Client: The target is an antitoxin SocA-like Panacea domain-containing protein from Eubacteriales.

Target sequence: MDIWTVADWFLKREAMDHSKLEGMVYLSYAWFYALHHQALFETPGFEALPTYIAEPRLFEKYKASGHKKLMFQGDVNVGKEMDAFLESVYRIYAPADGEALSSYLRQSAPYQKARARQGDFRIALKDMQAYYERQVQSDD

Starting nanobody: QVQLVESGGGLVQPGGRLRLSCAASGFNFKRYVLQWYRQSPGTERELVAAIRNFYKRADYGDSVKGRFTISRDNAKTTVYLEMNSLKPEDTATYYCSAISVVSEYWGRGTQVTVSS

Consultant: All structures and outcomes here are computed predictions, untested by experiment.

Client: Numbering sequentially along each chain, take binder Arg31 to Lys with Ser103 to Asn. Arg31 rests against target Gln135, and Ser103 grazes target Asp139. Which binds more tightly, variant or starting template?

Consultant: Neither; they are predicted to be equivalent, so the template stays. Lys31 has no lasting contact and Asn103 only brushes target Arg91, suggesting the Gln135 contact contributes little.

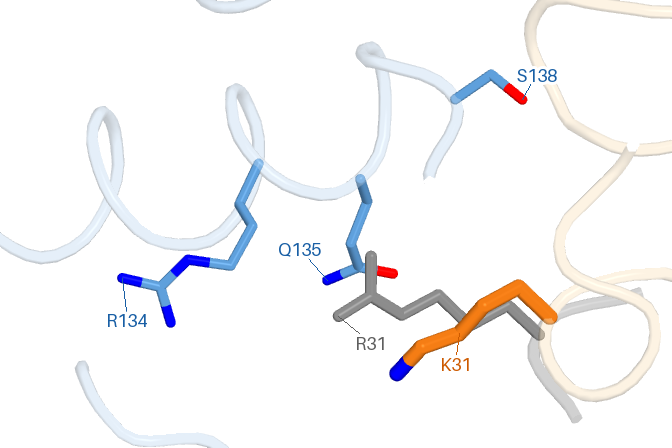
Arg31 to Lys near target Gln135 and Ser138, with the old side chain gray, the new orange and target residues blue. Here and below, any dashes link polar atoms that lie close in one sampled model; a bond that most other predictions lack is treated as absent in the text.

Client: Phe54 touches target Tyr93, Ala96 and Tyr104. Does Phe54 to Leu make a stronger binder?

Consultant: No, it is predicted to be weaker. Leucine keeps both tyrosines but loses Ala96, while binder Tyr55 leaves target Ala100. The smaller side chain probably fills this patch less well.

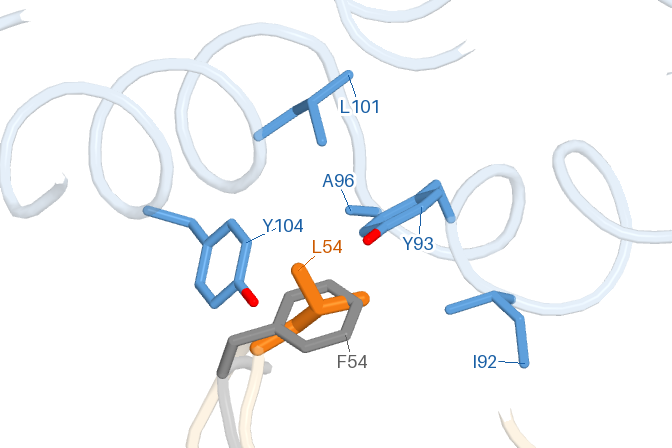
Phe54 to Leu beside target Tyr93, Ala96 and Tyr104.

Client: Asn28 grazes target Asp139, and Ser100 skims target Arg91 and Ile92. Would Asn28 to Gln with Ser100 to Asp hurt binding?

Consultant: Yes, it's predicted to hurt. Gln28 hydrogen-bonds to target Ser138 and Asp139, nearby binder residues gain polar contacts, and Asp100 stays marginal. The contacts don't explain the decline.

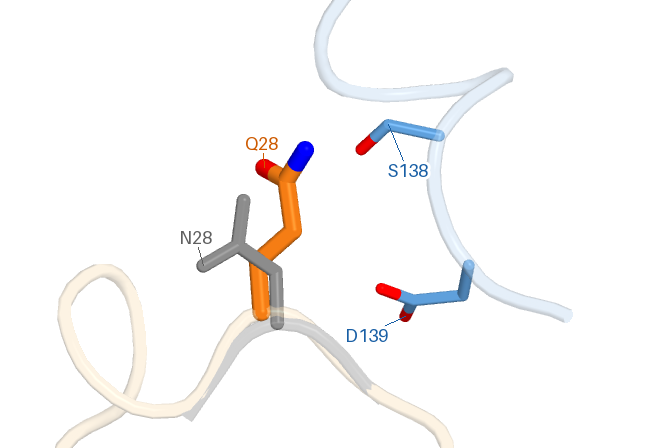
Asn28 to Gln beside target Ser138 and Asp139.

Client: Tyr32 hydrogen-bonds to target Asp139, and Ile99 lies against target Arg91 and Ile92. My colleague thinks Tyr32 to Arg with Ile99 to Leu binds more poorly. Is that so?

Consultant: No, predicted binding is stronger, and this becomes the template. Arg32 forms a salt bridge with Asp139, and Leu99 keeps isoleucine's partners. Binder Asn28 gains hydrogen bonds, though Val101 and Val102 lose some packing. Positive charge plausibly suits the target's acidic tail, but this variant cannot separate the substitutions.

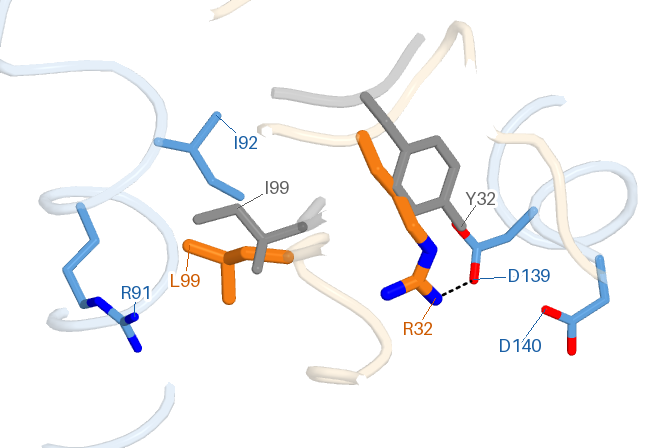
Ile99 to Leu and Tyr32 to Arg with target Arg91, Ile92, Asp139 and Asp140.

Client: Tyr55 contacts target Pro95, Ala96 and Ala100, and Val102 meets target Val136 and Asp139. What happens to affinity with Tyr55 to Ile and Val102 to Phe?

Consultant: Predicted affinity holds steady, so neither is kept. Phe102 adds target Trp31 and Leu35, while Ile55 loses Ala100 and a hydrogen bond to Pro95's backbone. Gains and losses may cancel.

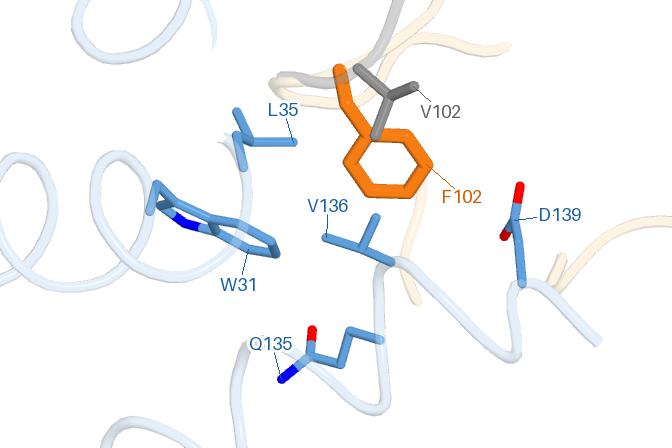
Val102 to Phe among target Trp31, Leu35, Val136 and Asp139.

Client: Asp59 sits against target Pro95. Would Asp59 to Phe bind any differently?

Consultant: Yes, far more weakly in the prediction. Phe59 finds no stable partner, and binder Gln35 loses its hydrogen bond to target Arg91. A bulky ring probably fits poorly here.

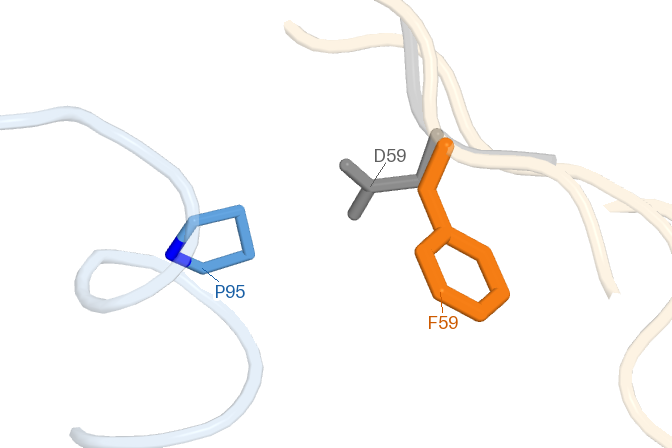
Asp59 to Phe near target Pro95.

Client: Phe54 now touches target Ile92, Tyr93 and Tyr104. Which binds more tightly, the template or Phe54 to Trp?

Consultant: The variant is predicted to, and becomes the template. Trp54 keeps both tyrosines and trades Ile92 for target Ala96. Its broader ring likely covers this aromatic patch more fully.

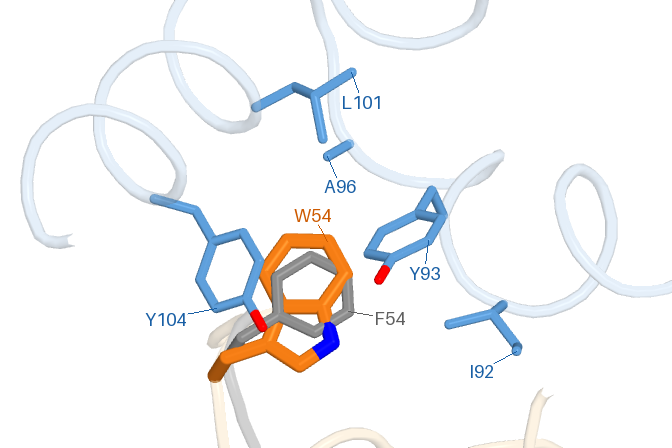
Phe54 to Trp beside target Ile92, Tyr93, Ala96 and Tyr104.

Client: Tyr55 meets target Pro95, Ala96 and Ala100; Asp59 meets Pro95; Val101 meets target Trp31, Leu35 and Ile92. Do Tyr55 to Leu, Asp59 to Asn and Val101 to Leu make a stronger binder?

Consultant: Yes, stronger as modelled, and all three enter the template. Leu55 gives up Ala100 and the backbone hydrogen bond to Pro95; the others keep their partners. Leu101 may fill its hydrophobic site better, though no substitution can be credited alone.

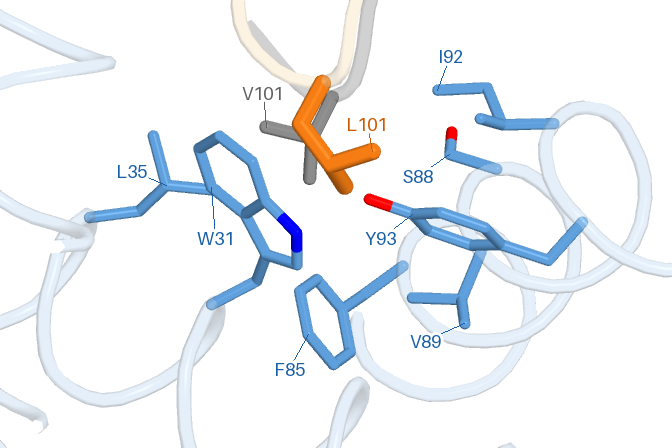
Val101 to Leu among target Trp31, Leu35 and Ile92.

Client: Arg52 hydrogen-bonds to the backbone of target Arg91 and Ile92 and touches Pro95. Would Arg52 to Glu hurt?

Consultant: Yes, it's predicted to hurt badly. Glu52 retains only Pro95. The likely reason is that arginine donates hydrogen bonds to backbone carbonyls, which a carboxylate cannot do.

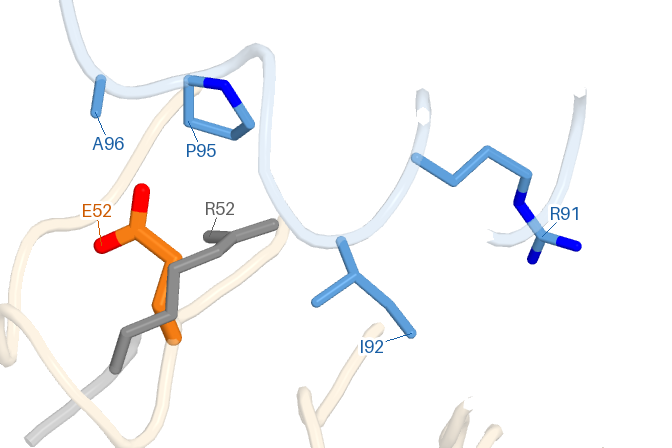
Arg52 to Glu beside target Arg91, Ile92 and Pro95.

Client: Arg32 now pairs with target Asp139 and Asp140. My colleague expects the reversion, Arg32 to Tyr, to weaken binding. Do you agree?

Consultant: Yes, the prediction supports your colleague. Tyr32 holds no steady contact, and binder Asn28, Ser100 and Val102 lose contacts with the target's tail. This isolates Arg32's value and suggests its charge holds the tail in place.

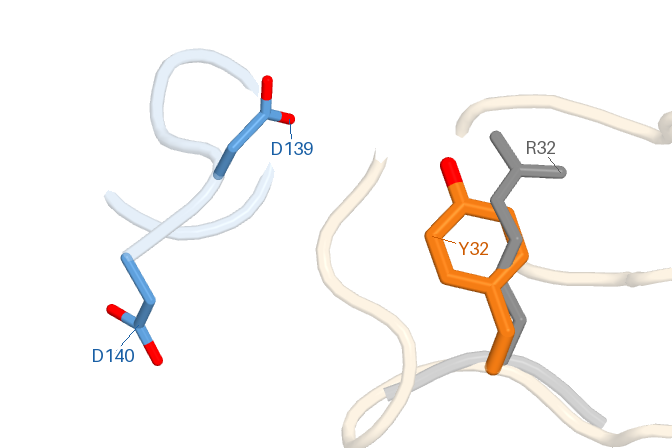
Arg32 to Tyr near target Asp139 and Asp140.

Client: Arg31 contacts target Gln135 and Ser138, Ser103 grazes target Asp139, and Glu104 forms a salt bridge with target Arg91. What happens to affinity with Arg31 to Phe, Ser103 to Thr and Glu104 to Leu?

Consultant: Computed affinity falls sharply. Phe31 and Thr103 make only glancing contact, Leu104 disengages, and binder Tyr37 loses its hydrogen bond to Arg91. Stripping Arg91 of these partners is a plausible cause, though not isolated.

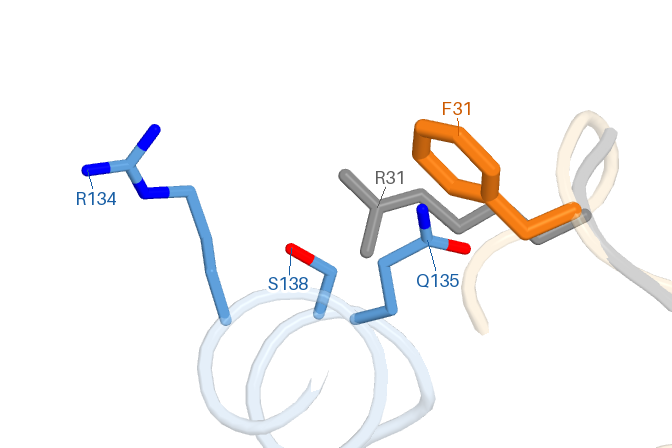
Arg31 to Phe near target Arg134, Gln135 and Ser138.

Client: Would Arg52 to Tyr, Leu55 to Ser and Ser103 to Thr change binding? Arg52 grips the target backbone at Arg91 and Ile92, Leu55 covers target Pro95 and Ala96, and Ser103 skims target Asp139.

Consultant: Yes, expected binding is far weaker. Tyr52 touches Pro95 without the backbone bonds, Ser55 loses contact, and Thr103 stays peripheral. The losses at 52 and 55 could both contribute.

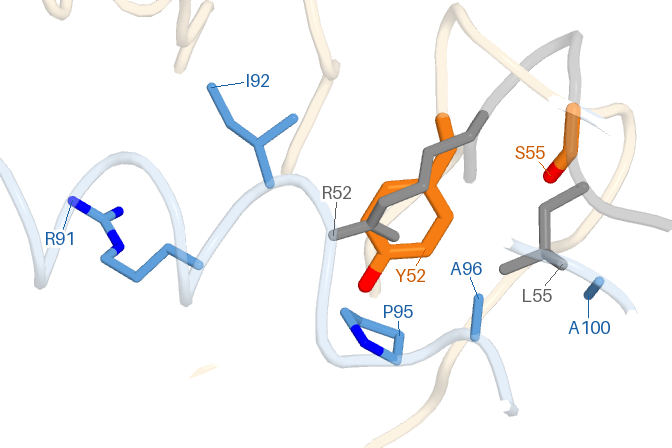
Arg52 to Tyr and Leu55 to Ser with target Arg91, Ile92, Pro95 and Ala96.

Client: Asn59 touches target Pro95, and Leu101 nestles among target Trp31, Leu35 and Ile92. Which binds more tightly, the template or Asn59 to Glu with Leu101 to Arg?

Consultant: The template, by a wide predicted margin. Glu59 keeps Pro95. Arg101 loses Leu35 but reaches target Phe85 and Val89 and hydrogen-bonds to Ser88. Burying a charge among hydrophobic residues probably outweighs those gains, though Glu59 may share the blame.

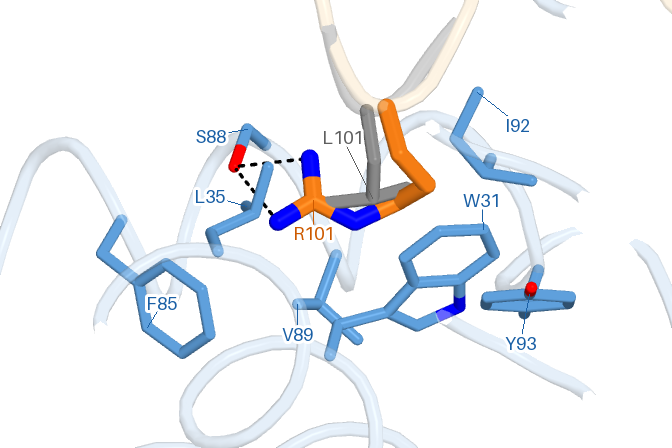
Leu101 to Arg among target Trp31, Phe85, Ser88, Val89 and Ile92.

Client: Trp54 spans target Tyr93, Ala96 and Tyr104. Is the Trp54 to Val variant stronger?

Consultant: No, it is predicted to be much weaker. Val54 reaches only Tyr104, and binder Leu55 shifts from target Pro95 toward the tyrosines. Like leucine earlier, valine seems too small at 54.

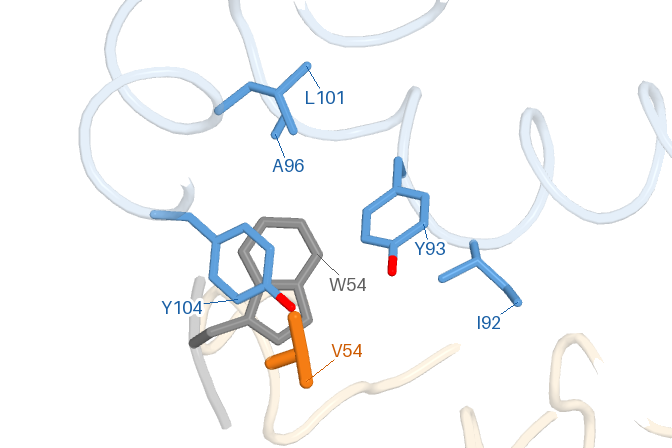
Trp54 to Val beside target Tyr93, Ala96 and Tyr104.

Client: Arg52 and Leu99 both engage target Arg91 and Ile92, while Ser103 brushes target Asp139. Would Arg52 to Asp, Leu99 to Lys and Ser103 to Asp hurt?

Consultant: Yes, severely, according to the prediction. The binder cannot be placed reliably, so its new contacts are unknown. Losing arginine's hydrogen bonds and putting a charge beside Ile92 are possible causes.

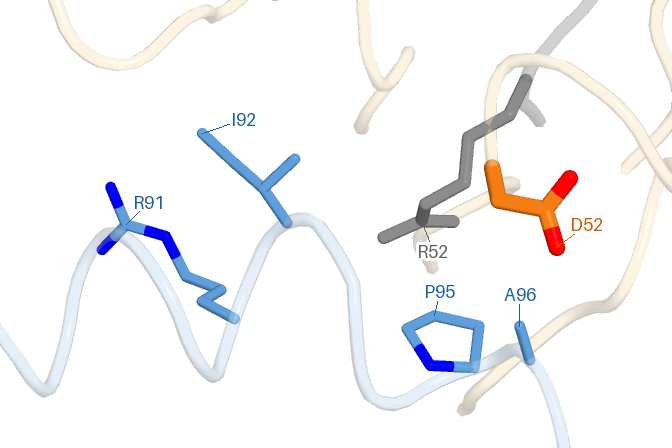
Arg52 to Asp with target Arg91, Ile92 and Pro95.

Client: Leu55 rests on target Pro95 and Ala96, and Leu99 on target Arg91 and Ile92. Is my colleague correct that Leu55 to Asp with Leu99 to Gly binds more poorly?

Consultant: Yes, far more poorly as modelled. Asp55 merely grazes target Ala100, Gly99 hardly reaches Ile92, and binder Arg52 loses its bond to Arg91's backbone. Removing both leucines probably costs too much nonpolar packing.

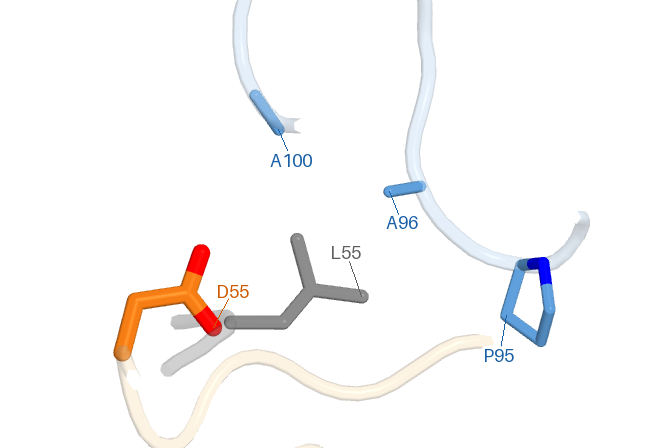
Leu55 to Asp near target Pro95, Ala96 and Ala100.

Client: Which design is best overall?

Consultant: The template carrying Tyr32 to Arg, Phe54 to Trp, Tyr55 to Leu, Asp59 to Asn, Ile99 to Leu and Val101 to Leu. It is predicted to bind far better than the start, with a confidently modelled interface.

Final sequence: QVQLVESGGGLVQPGGRLRLSCAASGFNFKRRVLQWYRQSPGTERELVAAIRNWLKRANYGDSVKGRFTISRDNAKTTVYLEMNSLKPEDTATYYCSALSLVSEYWGRGTQVTVSS

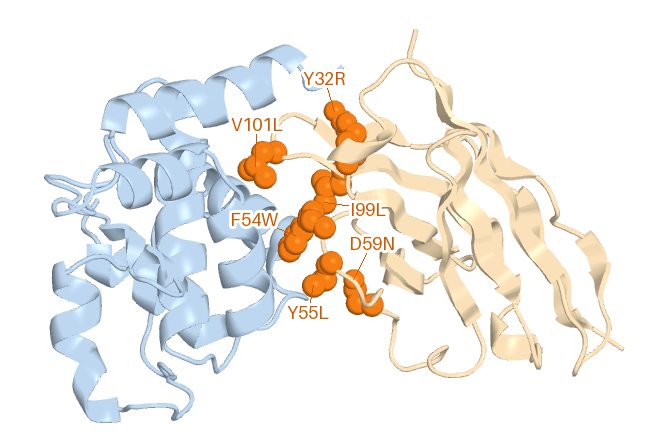
The final complex, target pale blue and binder pale orange, with side chains that differ from the start as orange spheres.

Client: What does this target want from a binder?

Consultant: The predictions favor hydrophobic contacts flanked by polar anchors. That means a large aromatic at binder 54 against target Tyr93 and Tyr104, plus leucines at 55 over target Pro95, at 99 against target Ile92, and at 101 beside target Trp31 and Leu35. The best-supported anchors are Arg52 for the target backbone and Arg32 for its acidic tail. Glu104 opposite target Arg91 also looks useful, though its evidence, like that for the leucines, comes from combined substitutions.

The predictions disfavor replacing Arg52 or Arg32, shrinking 54, or putting a bulky ring at 59. Less certainly, they argue against charged or very small side chains at the leucine positions, even when a substitution adds contacts.